# Substitutions in a nanobody against an adenylate cyclase

How does a protein hold on to a surface that mixes oily groups with charged ones? This site, on an adenylate cyclase from Streptomycetaceae, combines an exposed helical tryptophan with acidic side chains and loops that offer backbone hydrogen bonds. A binder must cover the nonpolar parts while giving partners to the polar groups it shields from water.

Target sequence: MSNEIERKFLAPVTGPFSEIPATPVQQGYLARGENEEARVRRQGDEYTLAVKKGRGIKRQEFEIAIGAQEFAVLWPATEGARVSKSRRALPLHDGAIAYVDVFEGHLAPLATVEVEFGSEEEAWAFEPPEWFGPEVTGDDRYANANLSSSGAPPAPSPTGQR

Starting nanobody: QVQLQESGGGLVQAGGSLRLSCAASGNVSSIDQMGWYRQAPGKEREFVAGIVRYATAYADSVKGRFTISRDNAKNTVYLQMNSLKPEDTAVYYCAARLYGESPYYWGQGTQVTVSS

Computed backbone of the complex, before any changes:
């Protein structure tokens, strides 16, 4: 078990990350609930099964590596709850990594950027680069589990109007 | 310019509860995040809890006991502190950051004292 602590933003489809090679990601959900989800993911040559619990900045994550055979067995069970995207990993100052996802298929041209942190304090103190779009952390409409079965939602308001 | 005013501090026995308030005034439409830090005598100021857009963040030492919330109509954040311990004794400072700016704005602080 590990804790996943992240902040999520809308992103442009091109930016400082554009020259970084993208990794294809295929992700499908086996179960989705209000405070938990189970999914399988292929990222390049890596396959994983994960259960996540919680909402917001910090979530519990239980992740194991699986093989292509296990993925092939589980994948049909994800029909109707899938996300396809290209992921680029951009290192930021102070060691954080920005994961920029450009979505494909029914979600195009949605793009997001996620940054992972070692603590909630670091997440709270993070100052987004100017090219990051509006923050959507904790907005369930932009959770991959919900995107897997819905179209892209409208962009949220920037600041001030809350 | 933003001004922050804390209230709700005081003396409480261990196991008790307090609710802190931080009202913001001035250029409040530009506030991006608001939160709480605390400083015990002889120690460095440490993060307690914060709120940004749709999400909250907590220091590990207070998670499960403290809850941060916000009333946007009043430009006020609240810190509900339950199951208080003597180790929670500190001056509690409200902090805010404006969109696009690096420095925090700070309140003057409110004393919380938890007796055993």
């Amino acid at each position: 078990m590990s804790n996943e602590i992240e902040r999520k933003f809308l992103a442009p489809v091109t930016g400082p990350f554009s020259e970084i090679p993208a990794t294809p990601v295929q992700q499908g959900y086996l179960a989705r609930g209000e405070n938990e989800e189970a999914r399988v993911r292929r990222q390049g040559d890596e396959y994983t099964l994960a259960v996540k619990k919680g909402r917001g900045i910090k979530r519990q994550e239980f992740e194991i590596a699986i093989g292509a055979q296990e993925f092939a067995v589980l994948w049909p069970a994800t029909e109707g709850a899938r996300v396809s995207k290209s992921r680029r990993a951009l290192p930021l100052h102070d060691g954080a990594i920005a994961y920029v996802d450009v979505f494909e298929g029914h979600l195009a041209p949605l793009a997001t950027v996620e940054v992972e942190f070692g603590s909630e304090e670091e997440a709270w103190a993070f100052e987004p680069p100017e090219w990051f779009g509006p923050e959507v952390t904790g907005d369930d409409r932009y959770a991959n589990a919900n995107l897997s079965s819905s179209g892209a939602p409208p962009a949220p308001s920037p600041t001030g109007q809350r | 310019q933003v001004q922050l005013q804390e209230s709700g501090g005081g003396l409480v026995q261990a196991g008790g509860s307090l609710r802190l308030s931080c009202a913001a005034s001035g250029n409040v439409s530009s506030i991006d995040q608001m939160g709480w830090y605390r400083q015990a005598p002889g120690k460095e100021r440490e993060f307690v809890a914060g709120i940004v857009r749709y999400a909250t963040a907590y220091a590990d030492s207070v998670k499960g006991r403290f809850t941060i919330s916000r009333d946007n109509a009043k430009n006020t954040v609240y810190l509900q502190m339950n199951s208080l311990k003597p180790e929670d004794t500190a001056v509690y400072y409200c902090a805010a950051r404006l969109y696009g700016e690096s420095p925090y704005y700070w309140g003057q602080g409110t004393q919380v004292t938890v007796s055993s």

All structures are computed, and the effect of each substitution is inferred from the modelled interface rather than measured. Numbering runs sequentially along each chain, not by an antibody scheme.

At the start, the nanobody's Q33, Y37, F47 and Y104 surround target W124. Its CDR2 loop lies along target E135 to D139, and its K63 forms a salt bridge with target E120. Each candidate is made from, and compared with, the best design so far.

## I51A and Y54F

Introduced together into the starting design, I51A and Y54F produce a predicted gain in binding. Both lie in CDR2. Position 51 only grazes target W124 before and after, while F54 rests on target G138 and D139 as the tyrosine did. The binder's R53 stops packing against target E135.

These contacts do not explain the gain, and neither substitution can be credited alone. Both are carried forward.

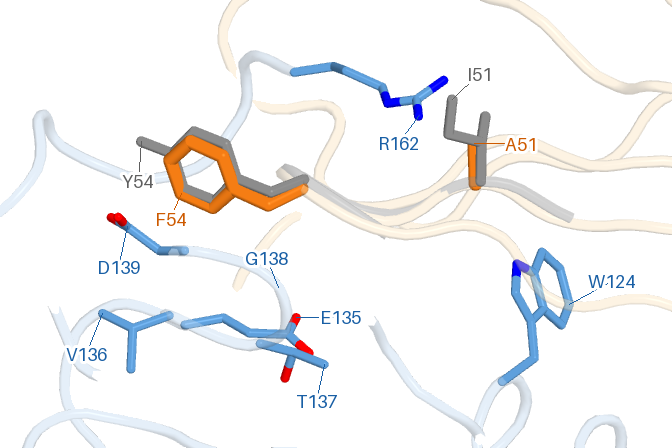
I51A and Y54F near target W124 and E135 to D139, with old side chains in gray, new ones in orange and target residues in blue. In every panel, a dashed line is a polar contact in that particular model; a bond that most other predictions lack is treated as absent in the text.

## Y104K

The next candidate, Y104K in CDR3, is predicted to destabilize binding. The tyrosine lies against target W124, whereas the lysine variant has no reliable modelled pose. A flexible, charged chain is probably a poor replacement for a flat ring beside tryptophan. Y104 stays.

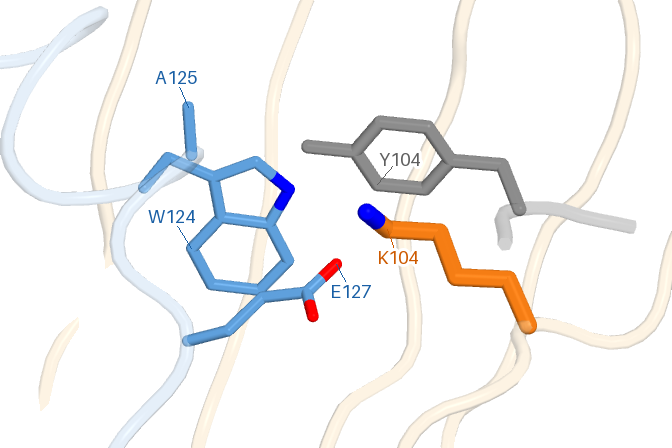
Y104K with target W124, A125 and E127.

## R97K

With R97K, the binder is expected to grip the target far less well. R97, in CDR3, hydrogen-bonds to the backbone of target A125 and F126, despite the like charge of target R7 nearby. The lysine variant cannot be placed with confidence.

Lysine keeps the charge but lacks arginine's broad array of hydrogen-bond donors, which this particular design may depend on. Arginine is retained.

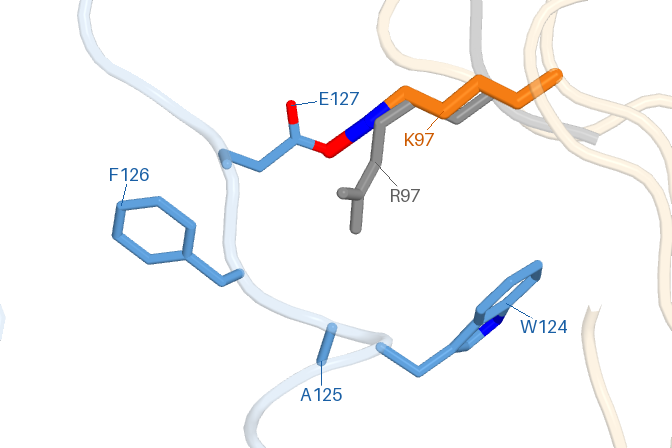
R97K with target W124 to E127.

## G50S

Placed in the best design so far, G50S causes a large predicted loss in binding. This CDR2 glycine just brushes target W124, and with serine the position of the binder becomes uncertain. Even a small side chain may crowd the tryptophan, or the backbone may need glycine's flexibility. The substitution is dropped.

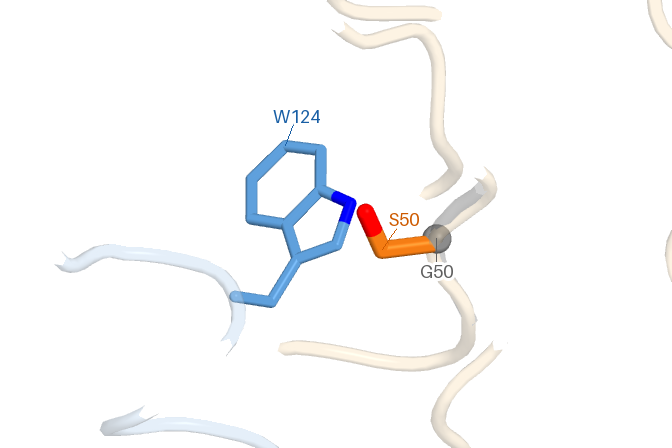
G50S beside target W124, with the variant laid onto the earlier design's pose.

## F54L

F54L is computed to be destabilizing for binding. Leucine still rests on target G138 and D139, while packing against target E135 passes from the binder's V52 to R53. Glycine leaves the target backbone exposed, and a flat ring, whether tyrosine or phenylalanine, plausibly covers it better than a branched chain. F54 stays.

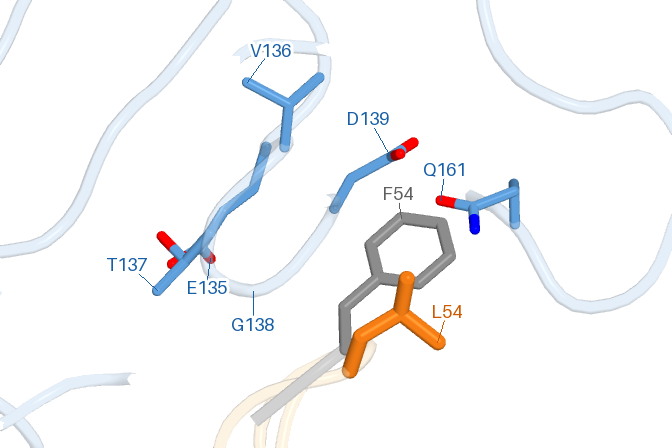
F54L with target E135 to D139.

## A55S

Carrying A55S, the nanobody has a much weaker predicted hold. The methyl group of this CDR2 alanine touches target I57, and the serine variant yields no dependable pose. A hydroxyl may be costly here because it gives up water beside a side chain that cannot hydrogen-bond to it. Alanine is kept.

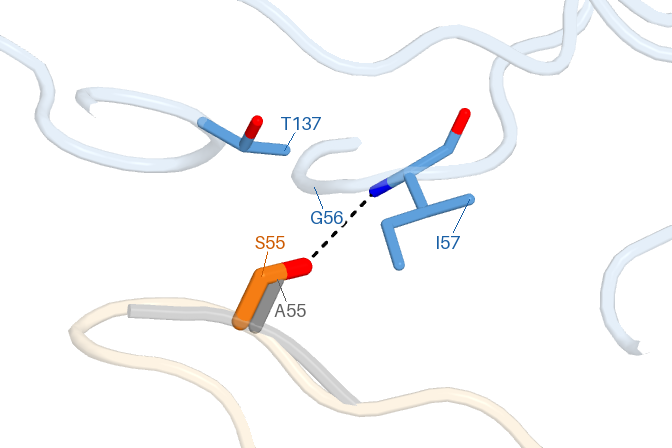
A55S with target G56, I57 and T137.

## A51L and Y99R

Together, A51L and Y99R produce no net change in predicted binding. Leucine, like alanine, only skims target W124. In CDR3, Y99 has a marginal contact with target F132, and arginine finds no consistent partner. Elsewhere, the binder's R53 gains packing on target E135, and its A55 on target G56.

Both substituted positions appear peripheral, although opposing effects could cancel. Neither change is kept.

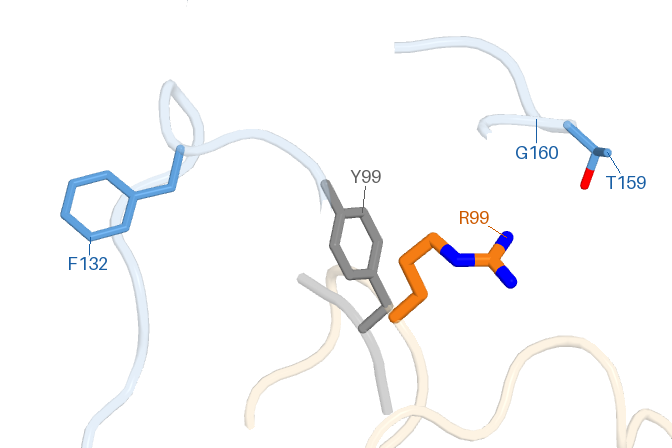
Y99R with target F132, T159 and G160.

## D32N

D32N, in CDR1, is predicted to stabilize binding. The aspartate sits close to target E135, placing negative charges together, whereas asparagine hydrogen-bonds to that glutamate. The binder's A55 loses its packing on target I57.

The likely lesson is that an amide of nearly the same shape can turn repulsion into attraction. This candidate becomes the best design so far.

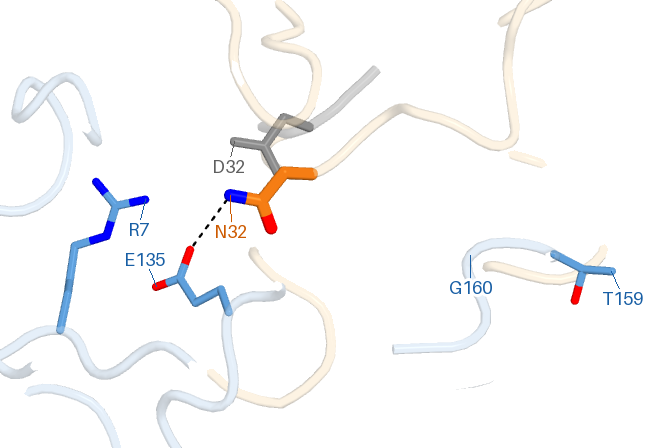
D32N with target R7, E135, T159 and G160.

## G50W

With G50W, the modelled grip is far weaker. The glycine's light touch on target W124 gives way to a complex with no trustworthy pose. Tryptophan differs from serine in both bulk and polarity, so their shared outcome suggests a need for empty space or for glycine's backbone freedom. G50 remains.

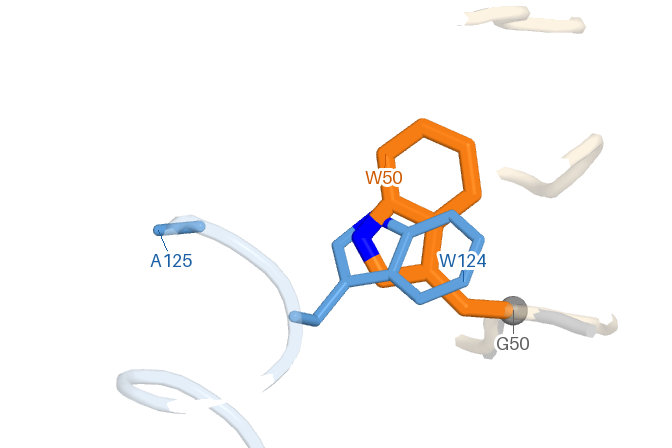
G50W near target W124 and A125, with the variant laid onto the earlier design's pose.

## V52T

Introducing V52T into CDR2 produces a large loss in predicted binding. Valine packs against target E135, while threonine makes only glancing contact with target W124, E135 and T137. The residues have similar shapes, so exchanging a methyl for a hydroxyl is the probable cause. Even beside an acid, a position can favor nonpolar packing. Valine stays.

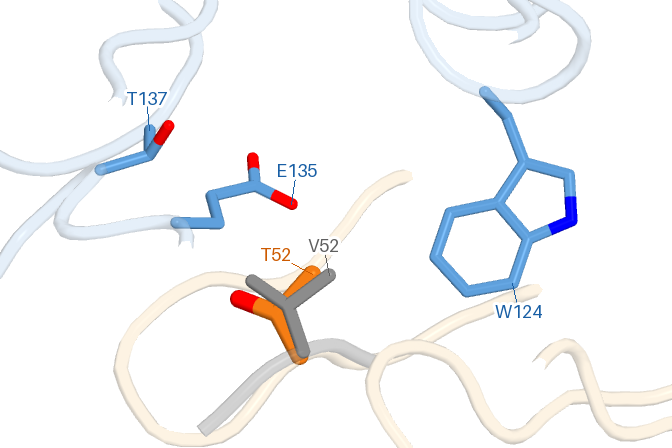
V52T with target W124, E135 and T137.

## A57F

A57F, also in CDR2, is predicted to be strongly stabilizing for binding. Alanine scarcely reaches target I57 and E120. Phenylalanine packs against both, and also against target R7, A123 and W124.

The ring appears to fill a hollow between the target's helix and the neighboring loop and strand. Charged residues can help line such a space, since arginine and glutamate have hydrocarbon stems. A57F is carried forward.

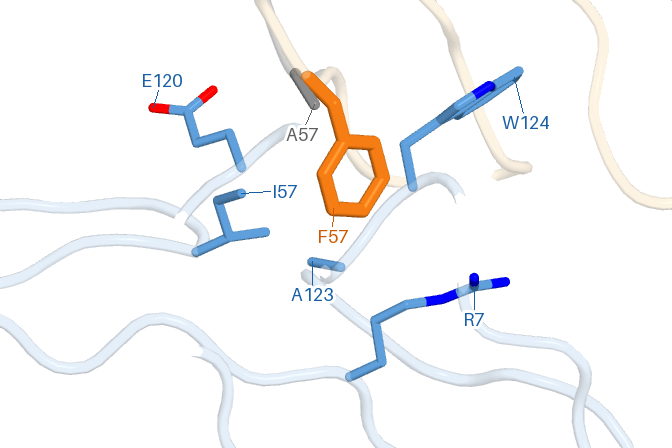
A57F with target R7, I57, E120, A123 and W124.

## R53L and F57L

With R53L and F57L, the binder is expected to grip less well. Position 53, in CDR2, trades a hydrogen bond to target T159 for packing on target E135 and V136. L57 keeps the ring's other partners but no longer reaches target R7.

Nearby, the binder's Y37 and V52 gain packing on target W124, while V52 loses it on E135. The binder's A55 shifts from target T137 to I57. The lost hydrogen bond, the smaller residue at 57, or both could be responsible. Neither substitution is kept.

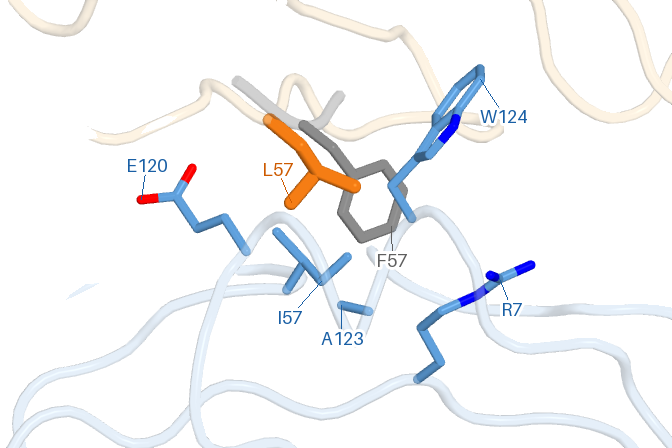
F57L with target R7, I57, E120, A123 and W124.

## G50L

In the best design so far, G50L produces a steep predicted loss in binding. Glycine lies just within reach of target W124, and the leucine variant has no well-defined pose. Polar, aromatic and aliphatic replacements have now fared alike, suggesting that the difficulty is having a side chain here at all. Glycine is retained.

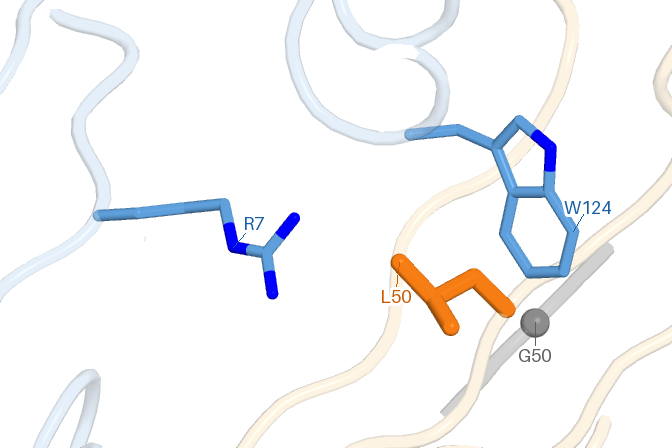
G50L with target R7 and W124.

## Q33V and M34L

The CDR1 pair Q33V and M34L is computed to be strongly destabilizing. Q33 packs on target W124 and hydrogen-bonds to its backbone and to target R7. Valine preserves only the packing. Position 34 grazes W124 as either residue. The binder also loses F57's packing on target E120 and S102's hydrogen bond to target E127.

Removing the glutamine amide is a plausible cause, but its effect cannot be separated from that of M34L. Both changes are discarded.

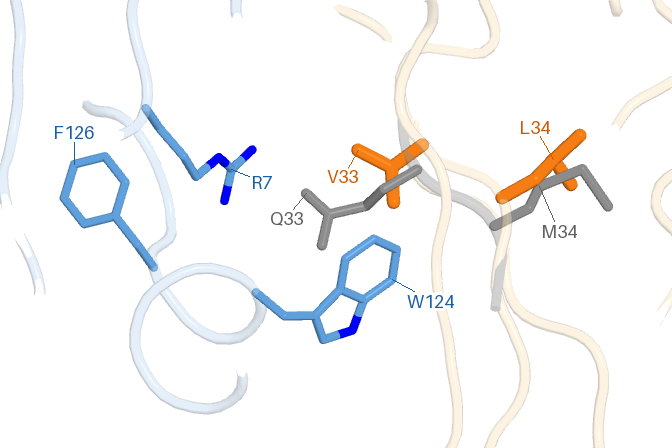
Q33V and M34L with target R7, W124 and F126.

## F57Q

With F57Q, the predicted hold on the target is much poorer. Glutamine still packs on target E120 and W124 but loses R7, I57 and A123. The binder's A55 also leaves target T137.

New contacts appear, as the binder's Y37 and V52 pack on target W124 and its R53 hydrogen-bonds to the backbone of target E135, but they do not make up the loss. Like alanine, glutamine probably supplies too little nonpolar surface for the hollow. F57 stays.

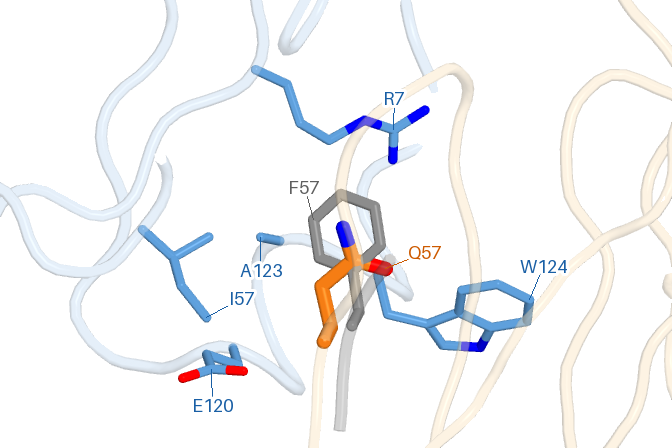
F57Q with target R7, I57, E120, A123 and W124.

## R97K revisited

Introduced into a design that now carries N32 and F57, R97K produces no net change in predicted binding. Arginine's hydrogen bond to the backbone of target F126 is exchanged for a salt bridge between lysine and target E127.

The same substitution was very costly earlier. Perhaps the improved interface now holds the binder in place while lysine finds another partner. A substitution's effect can depend on the rest of the design. R97 is kept.

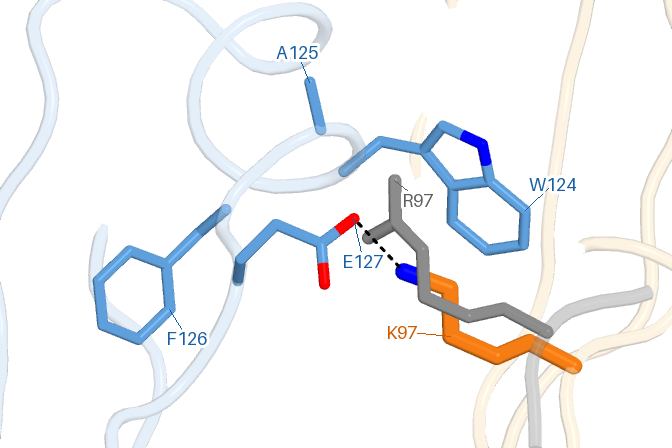
R97K with target W124 to E127.

## S102R

S102R, in CDR3, is predicted to be neutral for binding. Serine hydrogen-bonds to target E127, whereas arginine hardly contacts it, and the binder's Y99 gains packing on target G133. An opposite charge near an acid evidently does not guarantee a salt bridge. Serine stays.

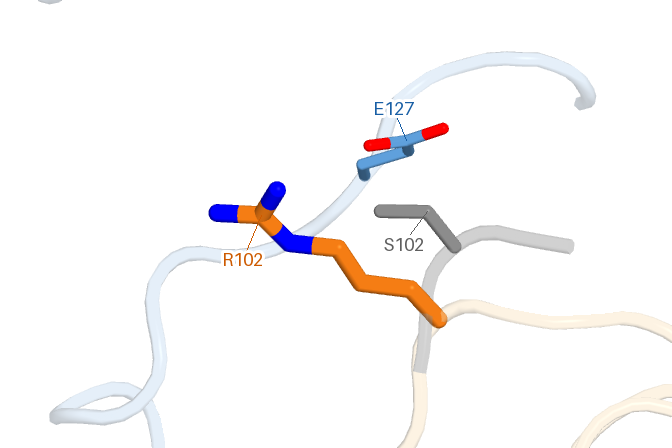
S102R with target E127.

## What the predictions favor

The best design overall carries D32N, I51A, Y54F and A57F. Its modelled interface is confident, and its predicted binding is far better than that of the starting nanobody.

Final sequence: QVQLQESGGGLVQAGGSLRLSCAASGNVSSINQMGWYRQAPGKEREFVAGAVRFATFYADSVKGRFTISRDNAKNTVYLQMNSLKPEDTAVYYCAARLYGESPYYWGQGTQVTVSS

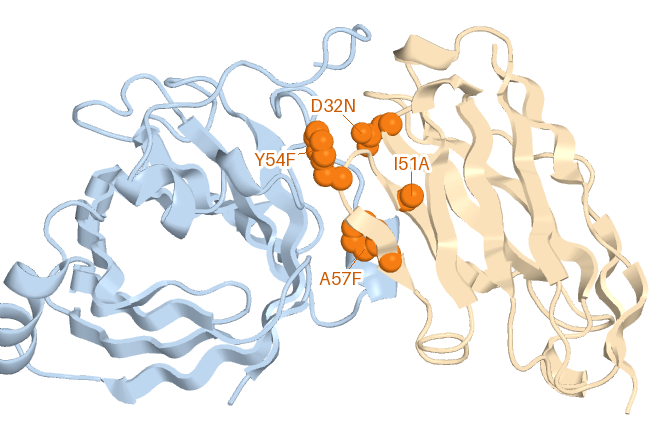
The final complex, with the target in pale blue, the binder in pale orange and side chains that differ from the start as orange spheres.

The predictions favor a binder built around target W124, with Q33, Y37 and F47 against it and a side-chain-free glycine at position 50. Binder position 57 supplies the largest gain, through an aromatic ring among target R7, I57, E120, A123 and W124. Along target E135 to D139, the models prefer a nonpolar valine at binder position 52, a flat ring at 54 and a small alanine at 55.

Polar groups do best with suitable partners. The binder's N32 pairs with target E135, Q33 with R7 and the W124 backbone, R53 with T159, and K63 with E120. Position 97 accepts arginine in both backgrounds tested, but lysine only in the later one.

The predictions argue against an acid at binder position 32, a side chain at 50, hydroxyls at 52 or 55, a small or polar residue at 57, and lysine in place of the ring at 104.